The target is a DUF3846 domain-containing protein from Betaproteobacteria.

Target sequence: MLATILYPGGKAESQELPDDEGQRLRLLQDLVGGHLEVVPVPGAQYLVAWEGAKGTTHVVNKAATAMAREAESIPPSDYLAGTVLVVPQGALR

Starting nanobody, numbered sequentially along the chain: QLQLVESGGGLVQAGGSMRLSCAASRNIDDDEVGWHRQAPGKQRELVAKIYGGSTDYADSVKGRFTISRDNTKNTVYLQMNSLKVEDTAVYYCAALNRETQVRYWGQGTQVTVSS

Computed backbone of the complex, before any changes:
């Protein structure tokens, strides 16, 4: 099971996810920097971000924001910030 | 996996009433479910939440709004009475899984209160 990591600077990379649900959740939290906020996108996937990213000095994630807006999962005036993950919906239960 | 779909928004006269629905794709009885709103140019704010048998409300809506849940339909409602122009916003449903601390958001429904 693979996640895509979208960094705010536009860089992307793949991350193999653990099969164990507890280890997987902890890895996702470590990657984004805290507790998760989740919005759906096409292809049975989620965009996953740290819930506190917008209340800090974290940089807007332009690629993730574009994906969420195109999917209409956030309003046009909203945005995602910090490191954002693209995961299969089965990665979160 | 959880998808949330809000419905019931629209245009309403000040003093009127409206009920919003948040339909979940799975059972959410054990989730903390909240309604949030975001008015143009403002930050998103919590309006009401329900967890188990407990409810909580923002001061600005106490006595006017009621959150409730129908466990047989996996649906949470927000009954909004005595609506004011200030209540104009996009209303979002969010479910927090208390075991994982994952918060799932819906896409929102527009509520517009005209004078």
């Amino acid at each position: 099971m693979l996640a895509t990591i979208l960094y705010p600077g536009g860089k992307a990379e793949s991350q193999e996810l653990p099969d164990d649900e507890g280890q997987r959740l902890r890895l996702l939290q470590d990657l984004v920097g805290g507790h998760l906020e989740v919005v759906p996108v096409p292809g049975a996937q989620y965009l996953v971000a740290w819930e506190g990213a917008k209340g800090t000095t974290h940089v807007v994630n332009k690629a993730a924001t574009a994906m969420a807006r195109e999917a209409e999962s956030i309003p046009p005036s909203d945005y995602l910030a910090g490191t954002v993950l693209v995961v299969p919906q089965g990665a979160l239960r | 996996q959880l998808q949330l779909v809000e419905s019931g928004g629209g245009l309403v006269q000040a003093g009127g009433s409206m009920r919003l629905s948040c339909a979940a794709s799975r059972n959410i009885d054990d989730d903390e479910v909240g309604w949030h709103r975001q008015a143009p140019g403002k930050q998103r704010e919590l309006v009401a939440k329900i967890y188990g048998g407990s409810t909580d409300y923002a001061d600005s809506v106490k006595g006017r709004f009621t959150i409730s849940r129908d466990n047989t339909k996996n649906t949470v409602y927000l009954q909004m009475n005595s609506l004011k122009v200030e209540d104009t916003a996009v209303y979002y449903c969010a479910a927090l899984n208390r075991e994982t601390q994952v918060r799932y958001w819906g896409q929102g429904t527009q509520v517009t209160v005209s004078s």

All structures are computer-generated, and the effects on binding are predicted from them rather than measured.

## Mutant 1: R26I/Q101K

With R26I/Q101K, predicted binding to the target rises. In the binder's CDR1, R26 only grazes target R93, whereas I26 packs against it; in CDR3, K101 rests on target H35 as the glutamine did. Target R93 also gains a salt bridge with binder D31 and packing from binder Y104, although binder Q1 and V102 lose contacts with target L92 and V38, respectively. Removing a like charge beside R93 plausibly helps, but the two substitutions are not tested separately. This mutant becomes the current lead.

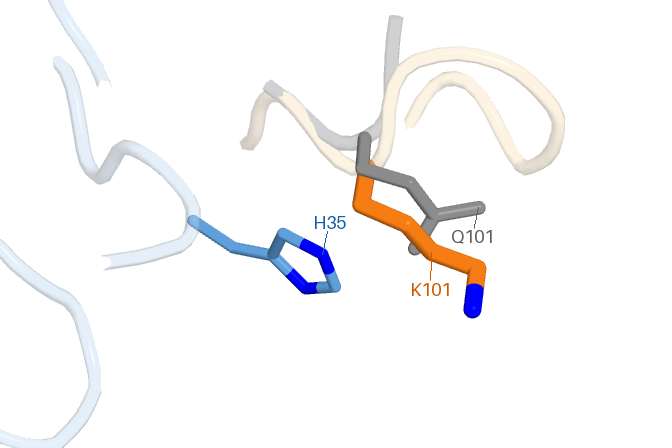
Q101K beside target H35, with the old side chain in gray, the new one in orange and the target in blue. Only one of the repeated predictions is pictured each time, with dashes for its possible hydrogen bonds; some don't hold up in repeat predictions, and the text doesn't count them.

## Mutant 2: I26E/V102W

The computed effect of I26E/V102W is strongly unfavorable for binding. The mutant cannot be placed reliably on the target, so its contacts are unknown. Glutamate replaces the nonpolar side chain lying against target R93, and tryptophan may be too large for the site where CDR3 residue V102 meets target L36. Neither substitution is kept.

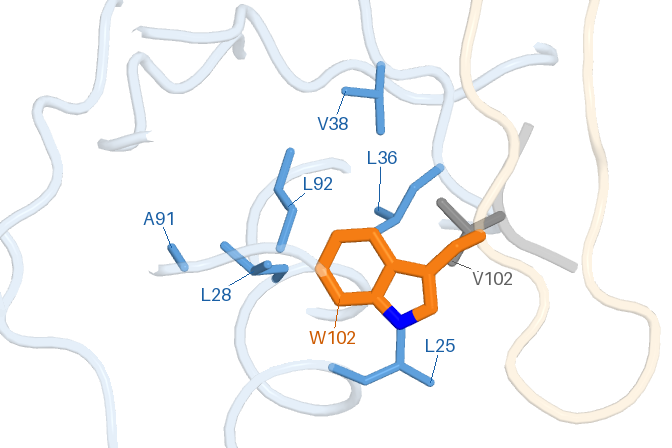
V102W among target L25, L28, L36, V38, A91 and L92.

## Mutant 3: T100Y/V102I

Compared with the current lead, T100Y/V102I ranks far lower for predicted binding. In CDR3, Y100 lies against target L25 as the threonine did, while I102 keeps target L36 and also reaches L25. These contacts do not explain so large a loss, though two enlarged side chains might crowd the same leucine. The lead is unchanged.

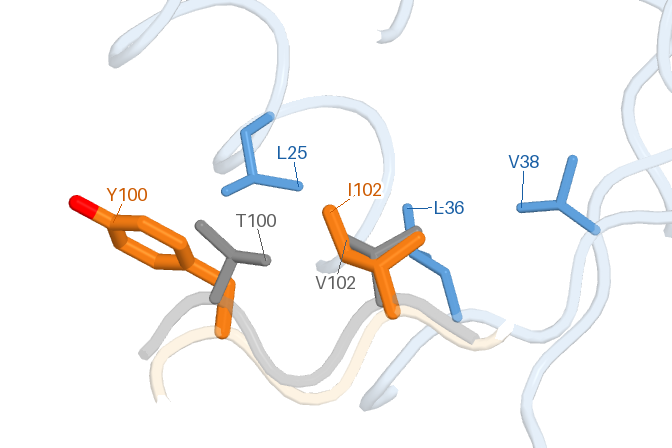
T100Y/V102I with target L25, L36 and V38.

## Mutant 4: D31S/N97D

One would expect D31S/N97D to bind about as tightly as the current lead. Serine gives up the salt bridge between binder D31 and target R93, while CDR3 position 97 stays at the fringe of that arginine. The bridge may be dispensable, or the new aspartate may compensate by keeping a negative charge nearby. The pair is not adopted.

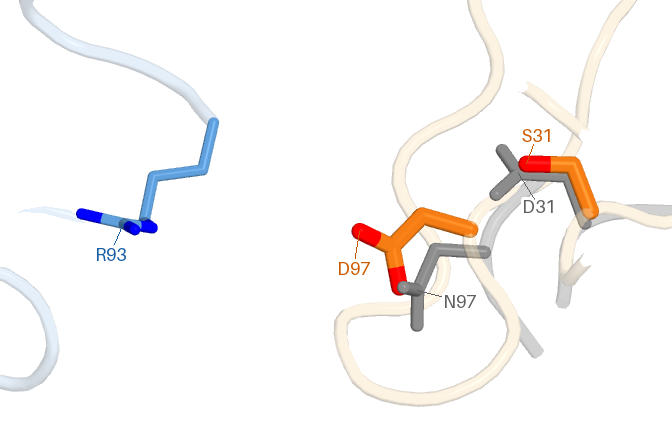
D31S/N97D with target R93.

## Mutant 5: D29N/T100S/Y104W

Placed in the current lead, D29N/T100S/Y104W shifts modelled binding favorably. Binder W104 retains the tyrosine's packing against target V38, Y46 and R93 but loses its hydrogen bond to the R93 backbone. The broader indole ring may cover this patch better, although its contribution is not isolated. Binder position 29 has no stable contact before or after, and S100 only skims target L25 and Q29, where threonine packed against L25. Binder Q1 also gains contacts with target Q45 and Y46. All three substitutions are carried forward.

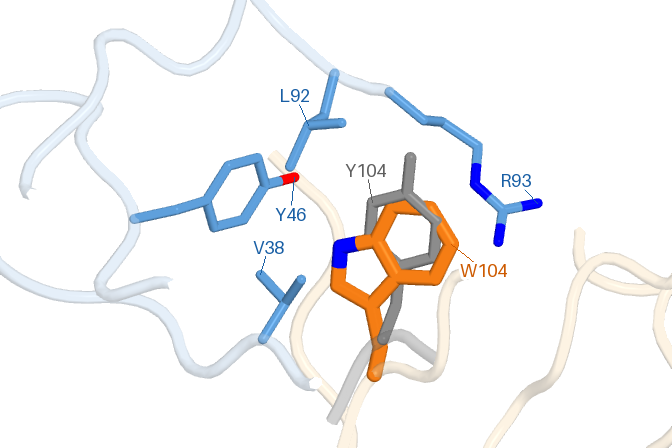
Y104W with target V38, Y46, L92 and R93.

## Mutant 6: I26Q/N27E/S100V

For I26Q/N27E/S100V, predicted binding is lower. Binder V100 restores packing against target L25, but Q26 lets go of most of the isoleucine's contact with target R93. Binder E27, despite its complementary charge, remains as marginal to R93 as the asparagine was. One reading is that nonpolar packing matters more at position 26 than at 100. The current lead stands.

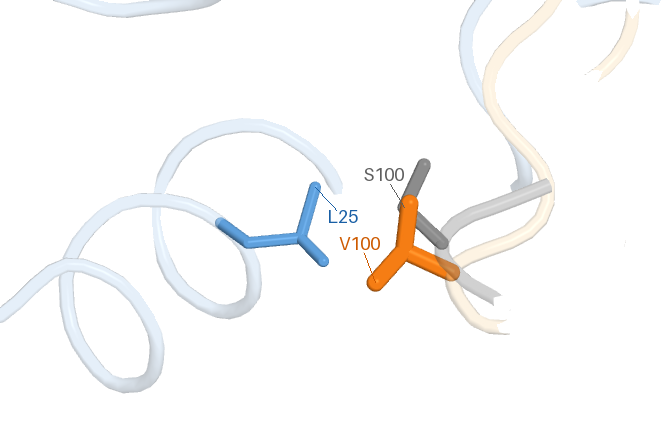
S100V beside target L25.

## Mutant 7: S100A/V102P

With S100A/V102P, modelled binding drops sharply, and no dependable complex emerges. Binder S100 has little contact to lose, whereas V102 sits against target L36 and directly precedes R103, whose backbone pairs with a target strand. Proline restricts backbone geometry and could distort that pairing. The mutant is set aside.

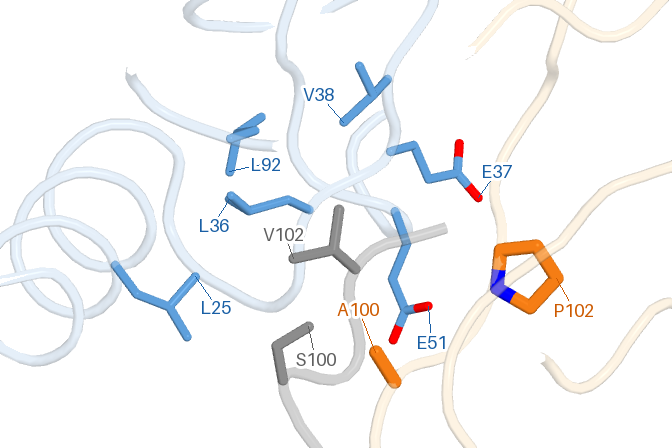
S100A/V102P overlaid on the earlier design's pose, with target L25, L36, E37, V38, E51 and L92.

## Mutant 8: R103H/W104S

The predicted effect of R103H/W104S on binding is highly unfavorable. In the current lead, binder R103 forms backbone hydrogen bonds with target L36 and V38, and W104 covers target V38, Y46 and R93. The mutant's placement is uncertain, but serine offers little of the indole's surface, and histidine lacks the reach and dependable charge of arginine. Both are discarded.

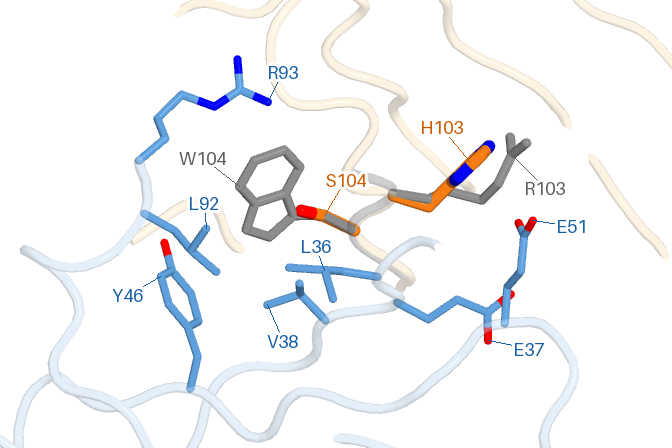
R103H/W104S overlaid on the earlier design's pose, with target residues including E37, V38, Y46 and R93.

## Mutant 9: D31T/R103P

Set against the current lead, D31T/R103P ranks far lower for computed binding and has no well-defined pose. Proline lacks the amide hydrogen that binder position 103 needs for full backbone pairing with target L36 and V38. Threonine cannot form the salt bridge to target R93, but mutant 4 tolerates that loss, making proline the likelier cause. The lead is retained.

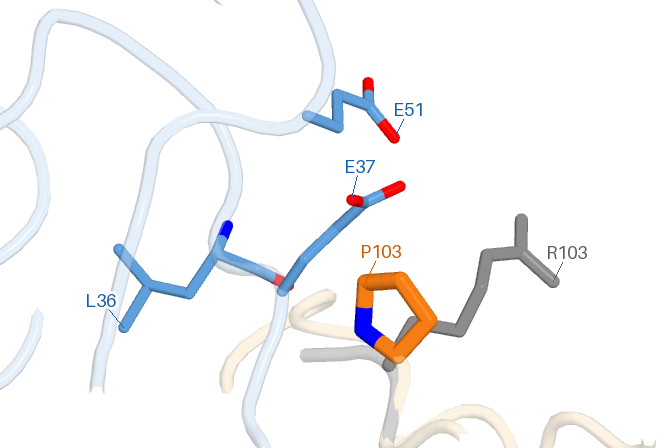
R103P overlaid on the earlier design's pose, with target L36, E37 and E51.

## Mutant 10: I26S/N27R

I26S/N27R would be expected to bind much more weakly than the current lead. With no trustworthy complex to inspect, the explanation is tentative. Serine removes the nonpolar bulk that binder I26 sets against target R93, and arginine at position 27 puts a positive charge back near that residue. Neither is carried forward.

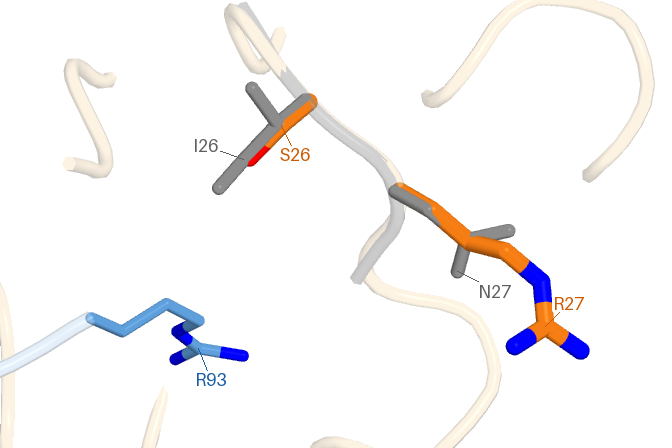
I26S/N27R overlaid on the earlier design's pose, with target R93.

## Mutant 11: G52R/E99R

Introduced into the current lead, G52R/E99R shifts predicted binding favorably. Neither position, in CDR2 and CDR3 respectively, holds a lasting target contact before or after, so any effect is presumably indirect, through loop shape or overall charge. Binder L2 gains packing and a backbone hydrogen bond with target R93, and binder Q38 settles against target P75. Binder R44 is no longer close to the like charge of target K54, while binder Q1 loses its contacts with target Q45 and Y46. This mutant becomes the current lead.

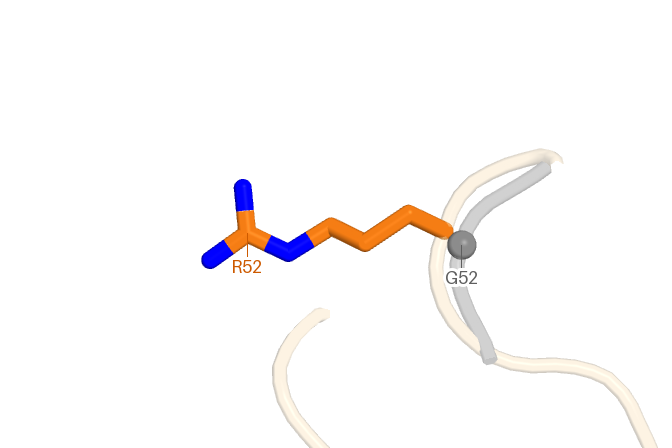
G52R, with no target residue near enough to be drawn.

## Mutant 12: N97E/W104L

For N97E/W104L, computed binding is much lower, and the binder finds no convincing position. Binder N97 is peripheral to target R93, whereas W104 spans target V38, Y46 and R93. Leucine is hydrophobic but lacks a broad, flat ring, which may be the greater loss, though the glutamate could contribute. The lead stays as it is.

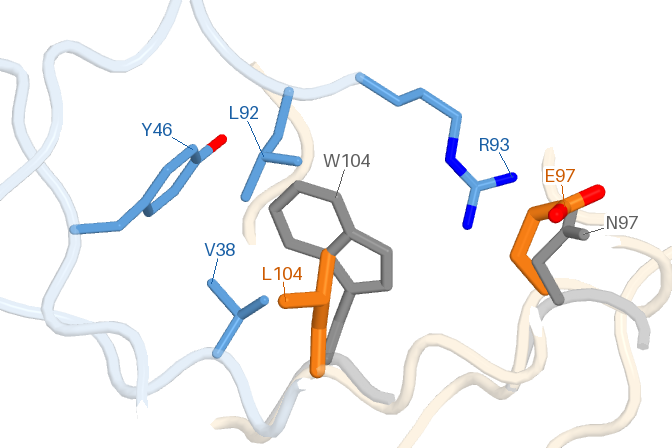
N97E/W104L overlaid on the earlier design's pose, with target V38, Y46, L92 and R93.

## Mutant 13: D31W/R103L

With D31W/R103L, predicted binding falls steeply. The current lead has salt bridges from binder D31 to target R93 and from binder R103 to target E37, against which the arginine also packs. The mutant's contacts cannot be assigned, but neither replacement can pair with a charge, and tryptophan may also crowd CDR1. The pair is rejected.

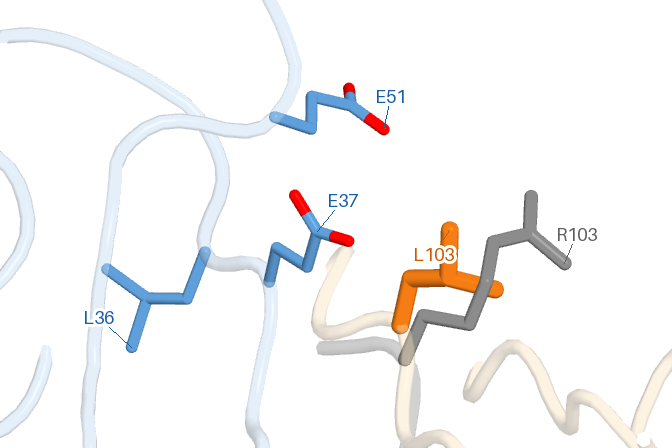
R103L with target L36, E37 and E51.

## Mutant 14: V102I/W104Y

The modelled effect of V102I/W104Y is unfavorable for binding. Binder I102 adds target L25 to its contact with L36, and Y104 keeps the tryptophan's packing partners while regaining the hydrogen bond to the target R93 backbone. Elsewhere, however, binder L2 stops packing against R93, binder Q38 loses target P75 and D78, and binder R44 again approaches target K54. The local gains may come at the expense of the overall fit, and the lead is kept.

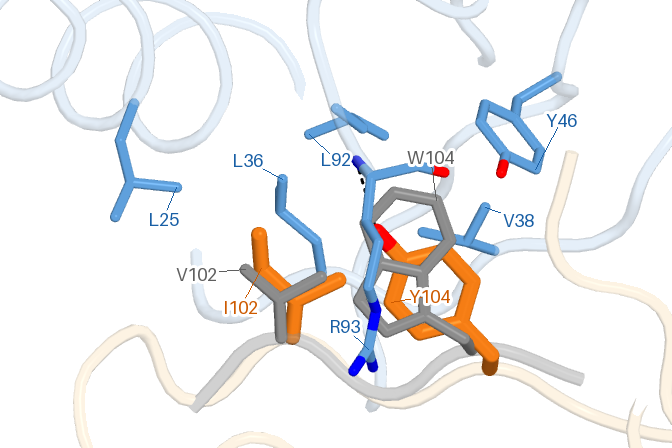
V102I/W104Y with target L25, L36, V38, Y46, L92 and R93.

## Mutant 15: V102W/R103F

Relative to the current lead, V102W/R103F ranks far lower for predicted binding and yields no reliable arrangement. Tryptophan may overfill the space beside target L36, as suspected in mutant 2, and phenylalanine cannot reproduce the salt bridge from binder R103 to target E37. Neither is retained.

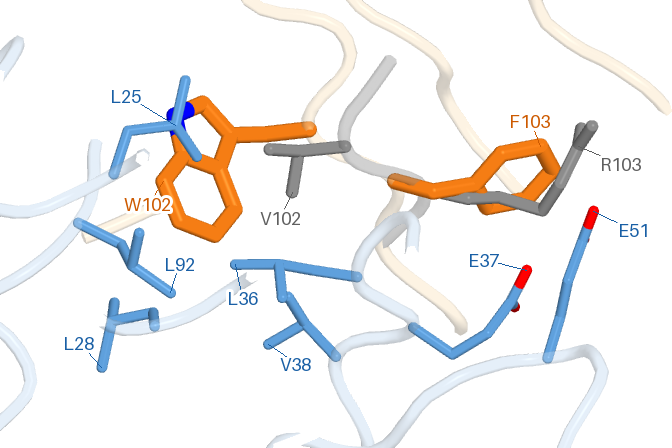
V102W/R103F overlaid on the earlier design's pose, with target residues including L25, L36, E37 and V38.

## Mutant 16: V102Y/W104L

One would expect V102Y/W104L to bind far more weakly than the current lead. The pair puts a large ring where valine meets target L36 and removes the ring that covers target V38, Y46 and R93. The resulting geometry is unresolved, but the two sites appear to have different size preferences. The lead remains in place.

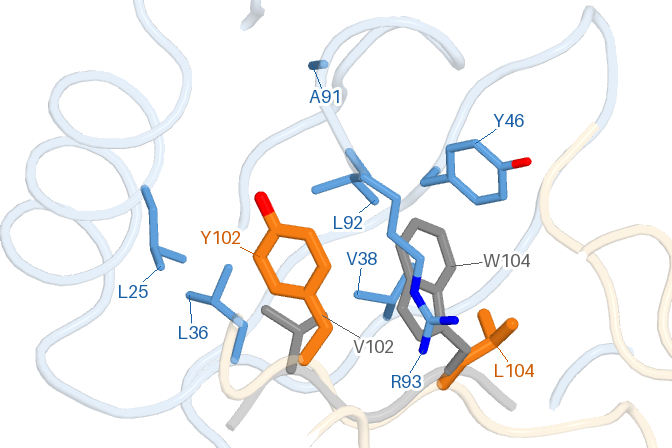
V102Y/W104L with target residues including L25, L36, V38, Y46 and R93.

## Mutant 17: N27Y/R103K

In the current lead, N27Y/R103K shifts computed binding unfavorably. Binder K103 preserves the backbone hydrogen bonds with target L36 and V38 but loses both the packing and the salt bridge with target E37. This suggests that arginine's length and flat guanidinium group matter beyond charge alone. Binder Y27 also loses the asparagine's faint contact with target R93 and may share responsibility. The mutant is dropped.

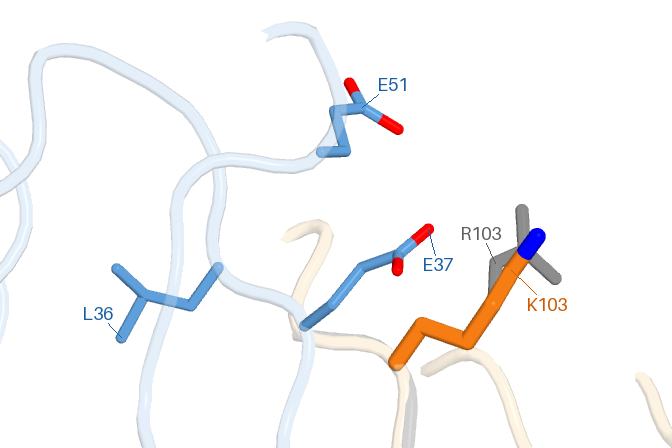
R103K with target L36, E37 and E51.

## Mutant 18: S100F/W104L

For S100F/W104L, predicted binding is much lower, with no credible bound structure. Phenylalanine adds bulk where binder S100 only brushes target L25 and Q29, and leucine removes the aromatic cover of target V38, Y46 and R93. Every mutant containing W104L fares similarly, which implicates that substitution without isolating it. The lead is unchanged.

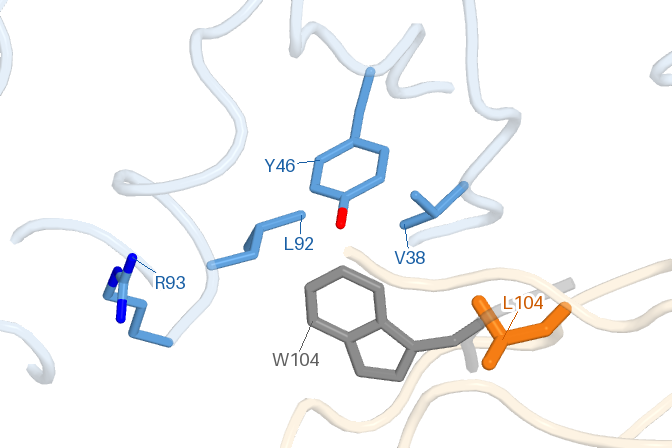
W104L with target V38, Y46, L92 and R93.

## Mutant 19: K101R/W104Y

With K101R/W104Y, modelled binding drops. Binder R101 lies against target H35 as the lysine did, and Y104 keeps the same packing partners while hydrogen bonding to the target R93 backbone. In the framework, R44 gains a salt bridge with target D78, and Q3 replaces Q107 against target P40, but Q38 loses target P75 and D78. The Q38 losses also accompany W104Y in mutant 14, suggesting that tryptophan helps seat the wider interface. Neither substitution is adopted.

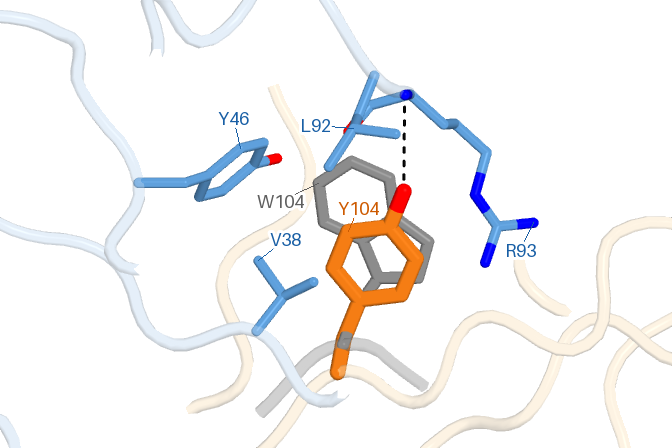
W104Y beside target V38, Y46, L92 and R93.

## The resulting design

The best design is mutant 11, which carries R26I/D29N/G52R/E99R/T100S/Q101K/Y104W. It ranks far above the starting nanobody in predicted binding, and its interface is modelled with confidence.

Final sequence: QLQLVESGGGLVQAGGSMRLSCAASININDDEVGWHRQAPGKQRELVAKIYRGSTDYADSVKGRFTISRDNTKNTVYLQMNSLKVEDTAVYYCAALNRRSKVRWWGQGTQVTVSS

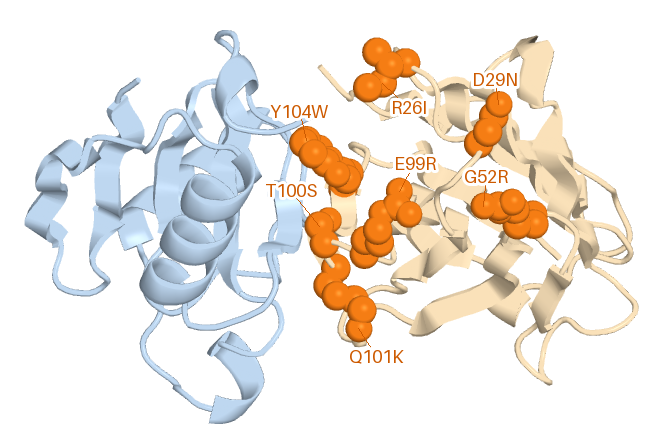
The final complex, with the target in pale blue, the binder in pale orange and side chains that differ from the start as orange spheres.

## What the target asks of a binder

The predictions favor a binder that pairs its backbone, through R103 and W105, with the target strand from L36 to V38. Because substitutions are always tested in combination, individual side-chain preferences are inferences. They point to a compact valine at binder position 102 against target L36, arginine at 103 for target E37, and tryptophan at 104 across target V38, Y46 and R93. On either side, binder K101 meets target H35 and binder W105 engages E37.

A second anchor is target R93, where the favored design places a nonpolar I26, supported by binder Q1, L2 and a possibly replaceable D31 salt bridge. Framework glutamines extend the interface, Q38 to target P75 and D78, and Q107 to target P40 and A71. The binder's R52/R99 pair is favored without steady contact of its own.

The predictions argue against proline at binder positions 102 or 103, larger residues at 102, aromatic bulk at 100, and polar residues in place of I26. They also disfavor every tested mutant that replaces R103 or W104, even conservatively with lysine or tyrosine.